# Substitutions in a minibinder against PTS fructose transporter subunit IIA

The target was PTS fructose transporter subunit IIA from Paenibacillus.

Target sequence: MLITELLDKNYIELNLKGSTKQAVISELGDLLMNGGALTDQAKYENAVLAREEEASTGIGFGIAIPHGKSEGVAKPAIALGIKREGLDWESIDDEDATIIFMLAIPQHQAGNEHLKVLQQLSRKLVDDDFRAALAAAADKDEIYSLLSQIAV

Starting binder: QELTAMARKLERMMRKMEERMEAFERRMRERGDGGDDSSQLDLQIMMIFYQLLKRMYEKEVAKNQ

In silico complex, binder last:
Amino acid sequence: MLITELLDKNYIELNLKGSTKQAVISELGDLLMNGGALTDQAKYENAVLAREEEASTGIGFGIAIPHGKSEGVAKPAIALGIKREGLDWESIDDEDATIIFMLAIPQHQAGNEHLKVLQQLSRKLVDDDFRAALAAAADKDEIYSLLSQIAV
Amino acid sequence: QELTAMARKLERMMRKMEERMEAFERRMRERGDGGDDSSQLDLQIMMIFYQLLKRMYEKEVAKNQ
């Protein structure tokens, strides 16, 4: 499974506008809903926010990975948002998040191919140049091209 | 061998992630109910990114040998 099977070009926002976690999660939720990945956006977003309340998904190095498993999700999907100004995501390294990957998983998802895709993405995120290229991308085609280079 | 500031930062981040994973595992044991599917997903995702931090740490240590 390629990451582009989960992360459609329509799930990319280069210029997130939200100034809170909740606003950013809603912006990315709009993309997923409009692209057909969600059947109940509010239910999905409530699952994401409940998860965030337990412990922030800001993993450091400008990366946050909000996620939720919900009956409001029709198919596994990943949204990508860039907040160029940075946003406090309560990250474990105390730095702002600039690259936000939001993962949507159906409640009764069988198998784990989507987790293998996430693992491949995480290996690429080790690379400083790759993170910088994502953050500096000029359009969605550039992002999609960078993501399409991720191999299994 | 002397650790760099980045290596020390990565160690702190790994410890914080470990604490989050341990708290999650404890909560799963205390619940013992049907919410386990969501908790297992969270733990799997945390493990993926813990390995990310570990790989960064290993690269940083290798630079200074």

Every structure and outcome here is a model's prediction, plausible but untested by experiment.

## 1. Q44E

When Q44E was applied to the starting binder, our first baseline, predicted binding stayed about the same. On the binder's second helix, glutamate lay against the target's L115 just as the similarly shaped glutamine had. Q44 stayed.

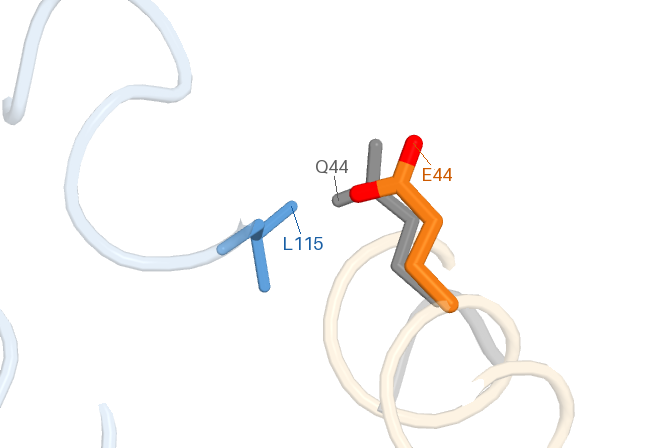
Q44E beside target L115, with the old side chain gray, the new one orange and target residues blue. In every panel, a dashed line is a polar contact in that particular model; some don't hold up in repeat predictions, and the text doesn't count them.

## 2. D37E and I45T

The D37E/I45T mutant had lower predicted affinity than the baseline. Both sites lie on helix 2, and position 37 only grazed the target either way. I45 had packed against the target's H67 and L118, while the smaller, polar threonine just brushed I65. Lost hydrophobic packing was the likely cost, though the substitutions were not separated. Neither was kept.

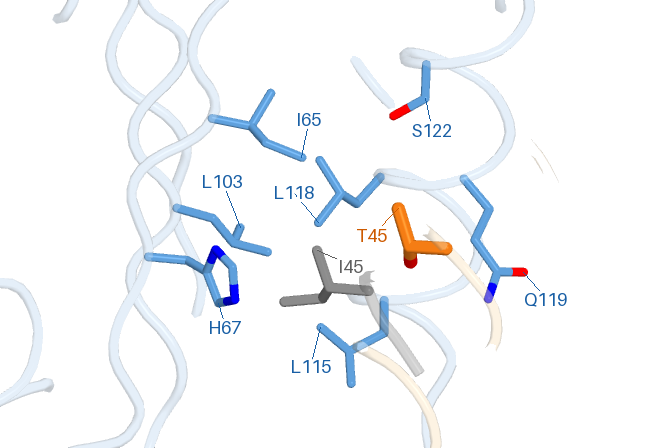
I45T with target I65, H67 and L118.

## 3. D42S and R55M

For the D42S/R55M mutant, the modelled interface bound better. On helix 2, D42 had formed a salt bridge with the target's R51 and a hydrogen bond to H67, but sat near the negative E54. Neutral serine hydrogen-bonded to both R51 and H67. Further along, methionine preserved R55's packing against the target's R123 without its positive charge.

Relief of either repulsion, or both, could explain the gain. The pair became the baseline.

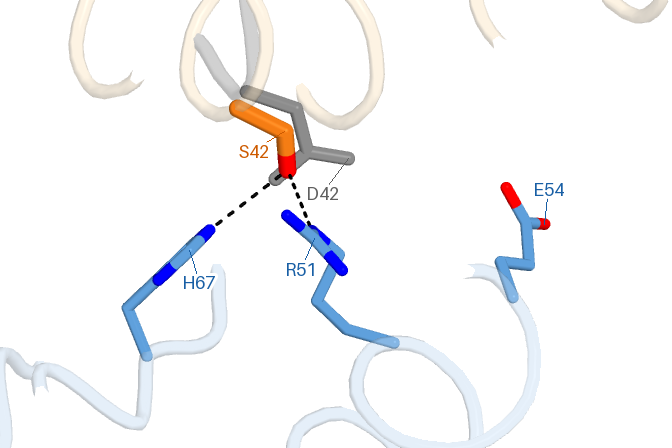
D42S with target R51, E54 and H67.

## 4. D37R

The D37R mutant showed essentially unchanged predicted binding. Arginine gave up aspartate's salt bridge to the target's K69 and hardly reached that lysine, suggesting the bridge contributed little. D37 remained.

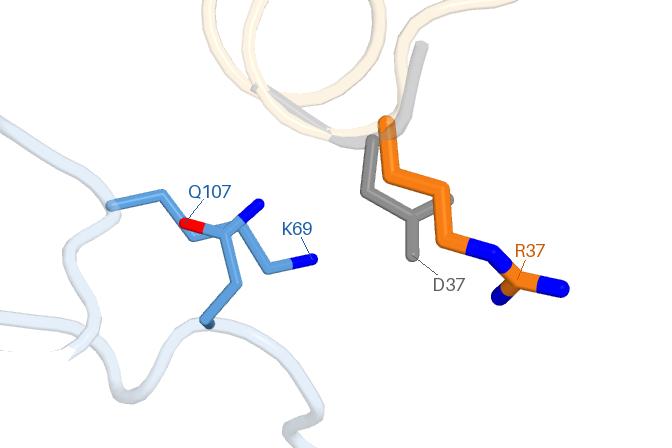
D37R near target K69 and Q107.

## 5. F49L

Introduced into helix 2, F49L left the computed affinity about level. Leucine retained phenylalanine's packing against the target's I59 and I65 but lost S122. The aromatic ring appeared dispensable, though the baseline did not change.

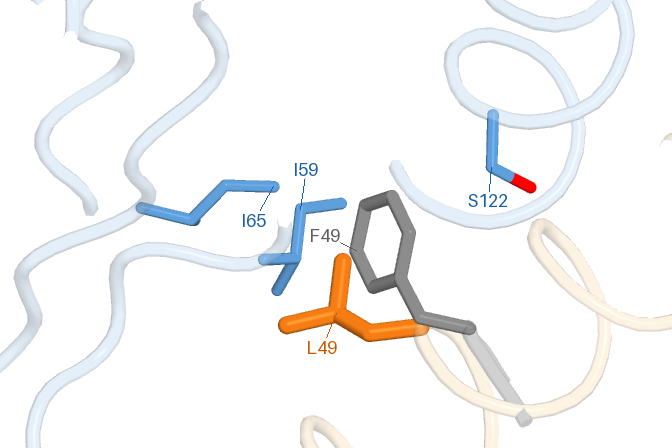
F49L with target I59, I65 and S122.

## 6. M17Q

With M17Q, the interface was predicted to be better than the baseline's. On helix 1, methionine had rested against the target's I59, whereas glutamine only skimmed I92. Meanwhile, binder S38 gained a hydrogen bond to the target's K69 backbone, and binder L41 packed against that lysine.

The local contacts did not explain the gain, though the binder may have settled differently. M17Q was carried forward.

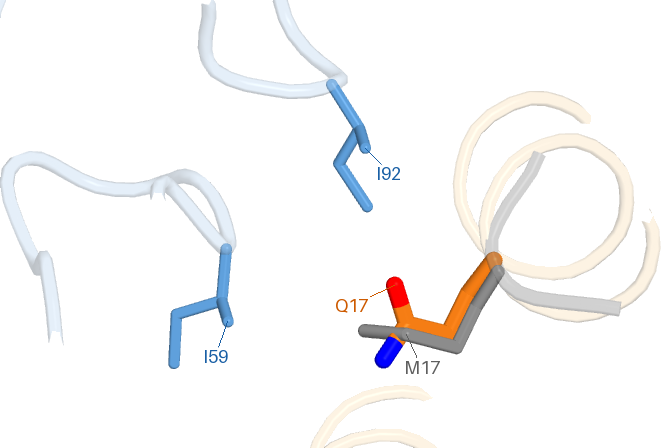
M17Q near target I59 and I92.

## 7. M13Q and R27L

When M13Q and R27L were applied to helix 1, predicted binding weakened. Glutamine kept methionine's contacts with the target's F61, I92 and D93, but lost G60 and put a polar group beside greasy side chains. Leucine could not replace R27's hydrogen bond to the target's E54 backbone. Either could have hurt, and both were dropped.

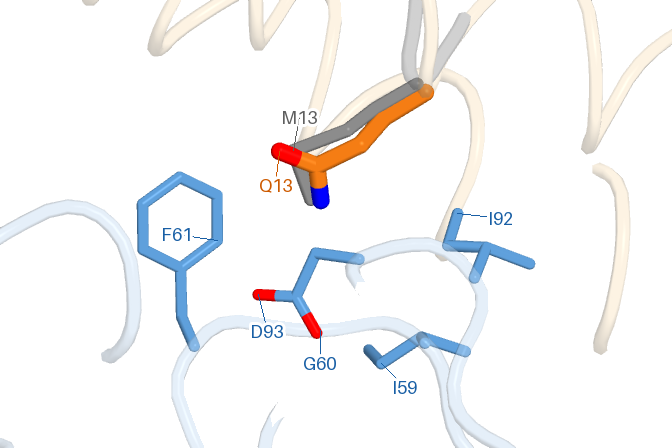
M13Q with target G60, F61, I92 and D93.

## 8. Q44R

The Q44R mutant's expected affinity was similar to the baseline's. Arginine still packed against the target's L115 and added a hydrogen bond to N112, while binder S38 lost its bond to the target backbone. Position 44 seemed indifferent to charge, and glutamine stayed.

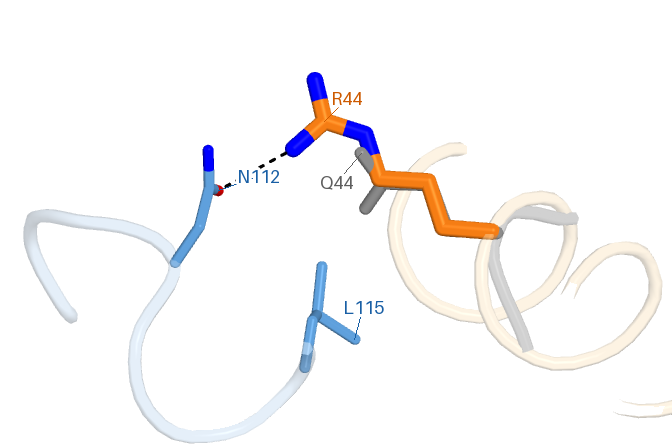
Q44R with target N112 and L115.

## 9. R20K

For R20K, the modelled interface bound about as well as before. From helix 1, arginine had hydrogen-bonded to the target backbone at S56, G58 and E90 and leaned on I92. Lysine kept only the S56 bond, so the full network seemed unnecessary with a long, positive side chain still present. R20 was retained.

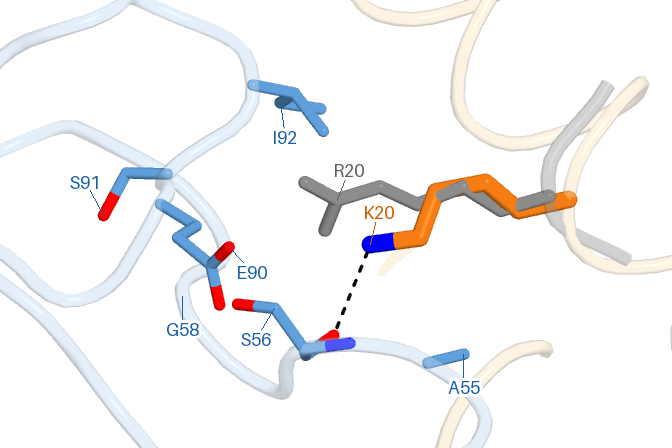
R20K with target S56, G58, E90 and I92.

## 10. L41V

The L41V mutant showed little change in predicted binding. The shorter valine loosened leucine's packing against K69 and I105 on the target's strands. Binder I45 and I48 picked up contacts with the target's L115 and Q119, respectively, perhaps compensating. Leucine stayed.

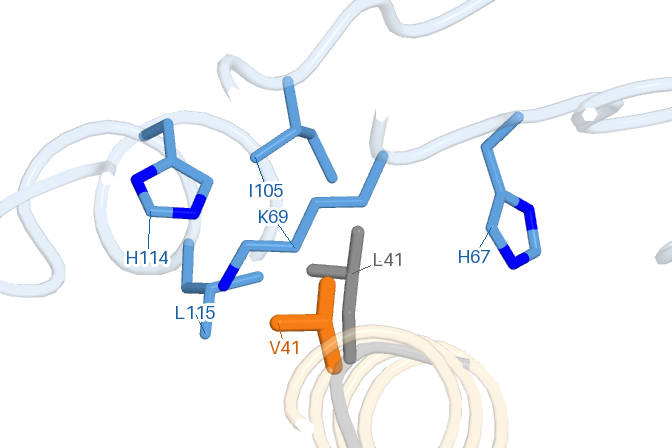
L41V near target K69, I105 and L115.

## 11. D36E and L52N

Introduced together, D36E and L52N roughly conserved the computed affinity. Position 36, in the binder's loop, made no lasting target contact either way. On helix 2, L52 had packed against the target's S122, L125 and V126. Asparagine lost L125 but hydrogen-bonded to the side chain and backbone of S122, possibly an even trade. Neither substitution was adopted.

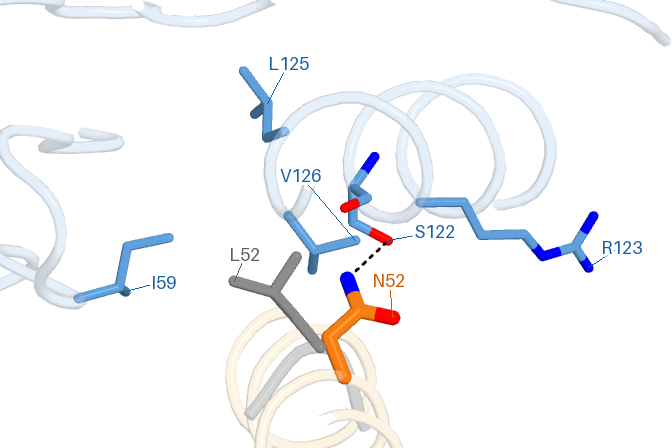
L52N with target S122, L125 and V126.

## 12. S38W and I48F

With S38W and I48F on helix 2, the predicted interface was worse than the baseline's. Tryptophan exchanged serine's hydrogen bond to the target's K69 backbone for packing against R51 and K69. Phenylalanine left I48's hydrophobic partners, target L115 and L118, for Q119.

Binder D37, L41 and M55 also lost contacts, suggesting that one or both bulky rings disturbed the helix's fit. The pair was discarded.

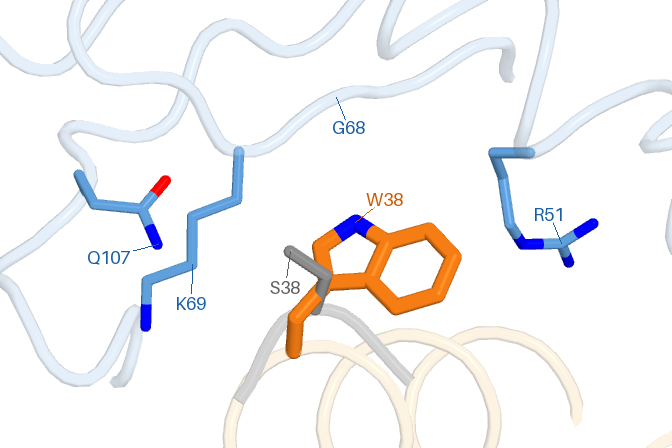
S38W with target R51 and K69.

## 13. R12I

When R12I was applied to helix 1, predicted binding held roughly steady. Neither side chain made consistent contact with the target, which probably explained the indifference. R12 stayed.

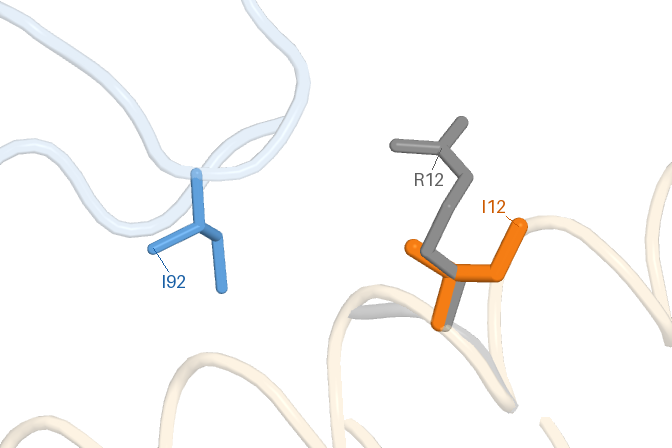
R12I with target I92.

## 14. K9Y

The K9Y mutant had lower computed affinity than the baseline. On helix 1, lysine had formed a salt bridge with the target's D93. Tyrosine hydrogen-bonded to D93 and packed against F61, but binder M6 lost its own F61 contact. The new ring apparently did not repay the lost charge pairing and packing, so K9 remained.

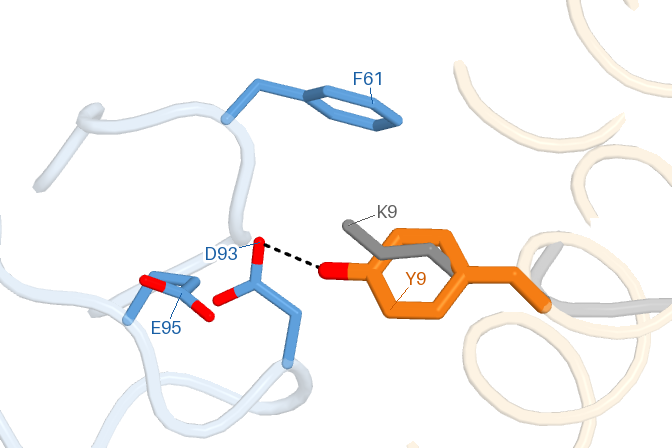
K9Y with target F61 and D93.

## 15. F49A

For F49A, the modelled interface bound better. Alanine touched only the target's I59, giving up I65 and S122, but binder Q17 now packed against target I92 and binder L53 against I59.

Since leucine had made little difference here, perhaps only a much smaller side chain let the neighbors settle closer. F49A joined the baseline.

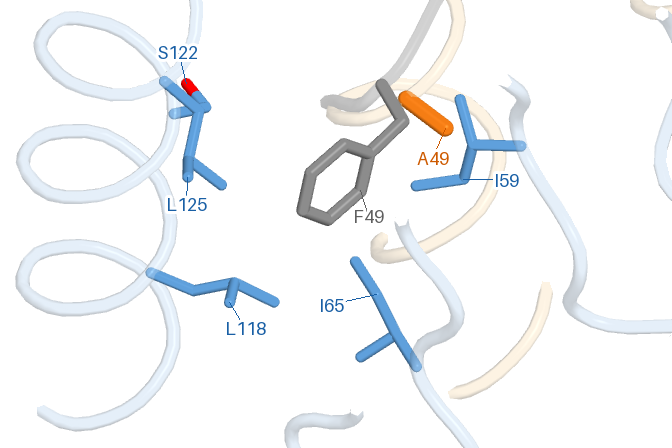
F49A with target I59, I65 and S122.

## 16. R20Y and I48Q

The R20Y/I48Q mutant showed poorer predicted binding. Tyrosine still touched the target's I92 but made none of arginine's backbone hydrogen bonds, not even the S56 bond that lysine had preserved. Glutamine at 48 kept target Q119 but lost the hydrophobic L118. Binder Q17 and L53 also shed their recently gained contacts. Either substitution could have been responsible, and neither was kept.

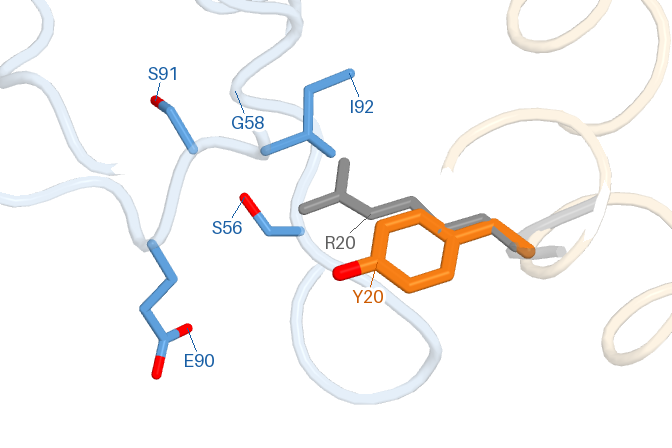
R20Y with target S56, G58, E90 and I92.

## 17. E30A and Q44E

Introduced together, E30A and Q44E left the expected affinity much as it was. Position 30, on helix 1, had no stable target contact before or after, and glutamate at 44 again matched glutamine's packing against target L115. The baseline stood.

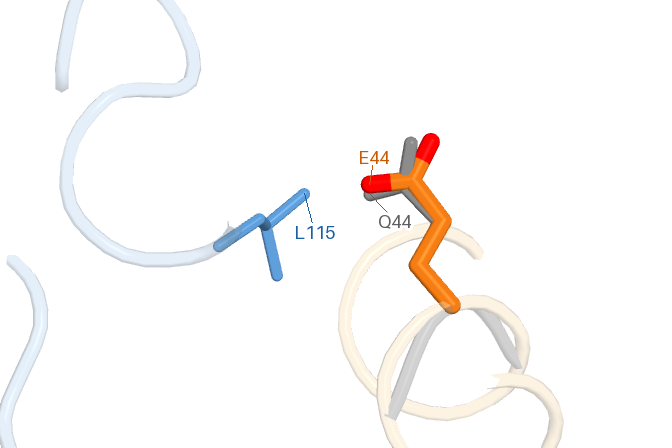
Q44E beside target L115.

## 18. D37S

With D37S, the predicted interface was about equal to the baseline's. Serine lay against the target's K69 as aspartate had, another hint that negative charge mattered little here. The substitution was not carried forward.

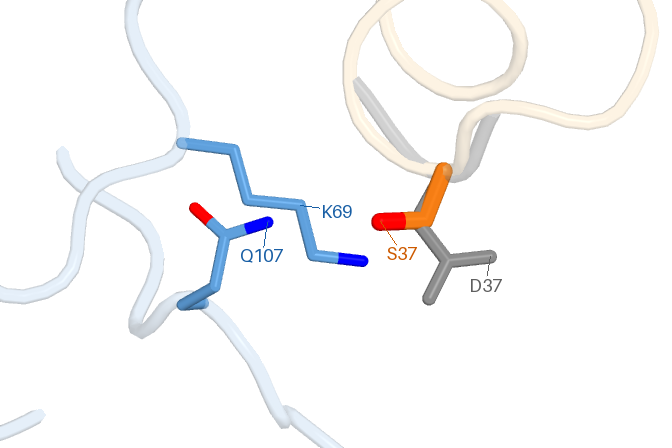
D37S near target K69 and Q107.

## 19. Q51N

When Q51N was applied to helix 2, modelled binding was essentially unaffected. Neither glutamine nor the shorter asparagine held a contact with the target, and Q51 stayed.

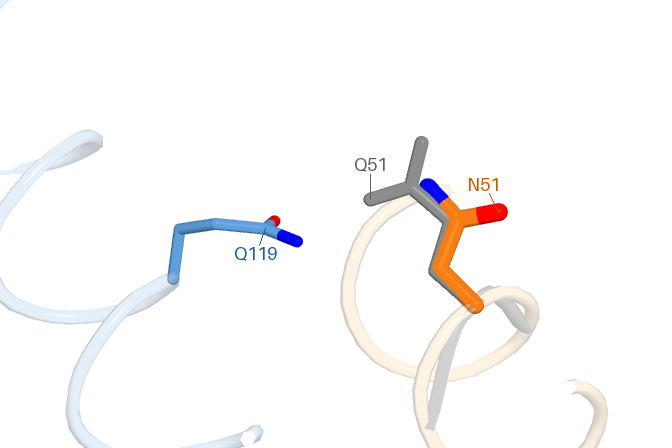
Q51N with target Q119.

## What this target wants

The best design carried M17Q, D42S, F49A and R55M. It was predicted to bind far better than the starting binder, with a confidently modelled interface.

Final binder: QELTAMARKLERMMRKQEERMEAFERRMRERGDGGDDSSQLSLQIMMIAYQLLKMMYEKEVAKNQ

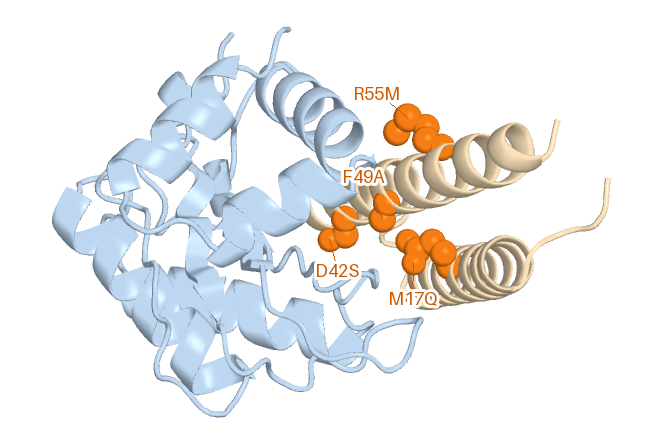
The final complex, with the target pale blue, the binder pale orange and side chains that differ from the start as orange spheres.

The predictions favored hydrophobic cover for two target surfaces. Binder M6, L10, M13, L53 and M56 gathered around the target's loop residue F61, while I45, I48, L52 and M55 lined the helical stretch from L118 to V126. Between them, tiny alanine suited position 49, facing target I59. Mutants that made 13, 45 or 48 polar, or 48 aromatic, fared worse, although each carried a second substitution. Position 52 accepted an asparagine that hydrogen-bonded to target S122.

Among polar sites, the predictions favored glutamine over methionine at 17, lysine over tyrosine at 9, and arginine or lysine at 20 to reach the target's loop backbone. Binder R27 and R31 engaged target E54. Neutral residues at 42 and 55 helped as a pair, which argues against placing like charges beside the target's E54 and R123.

Binder positions 12, 30, 36, 37, 41, 44 and 51 tolerated change without predicted gain. Every mutant that introduced an aromatic ring was predicted to bind worse, so the modelling favored well-fitting side chains over added bulk.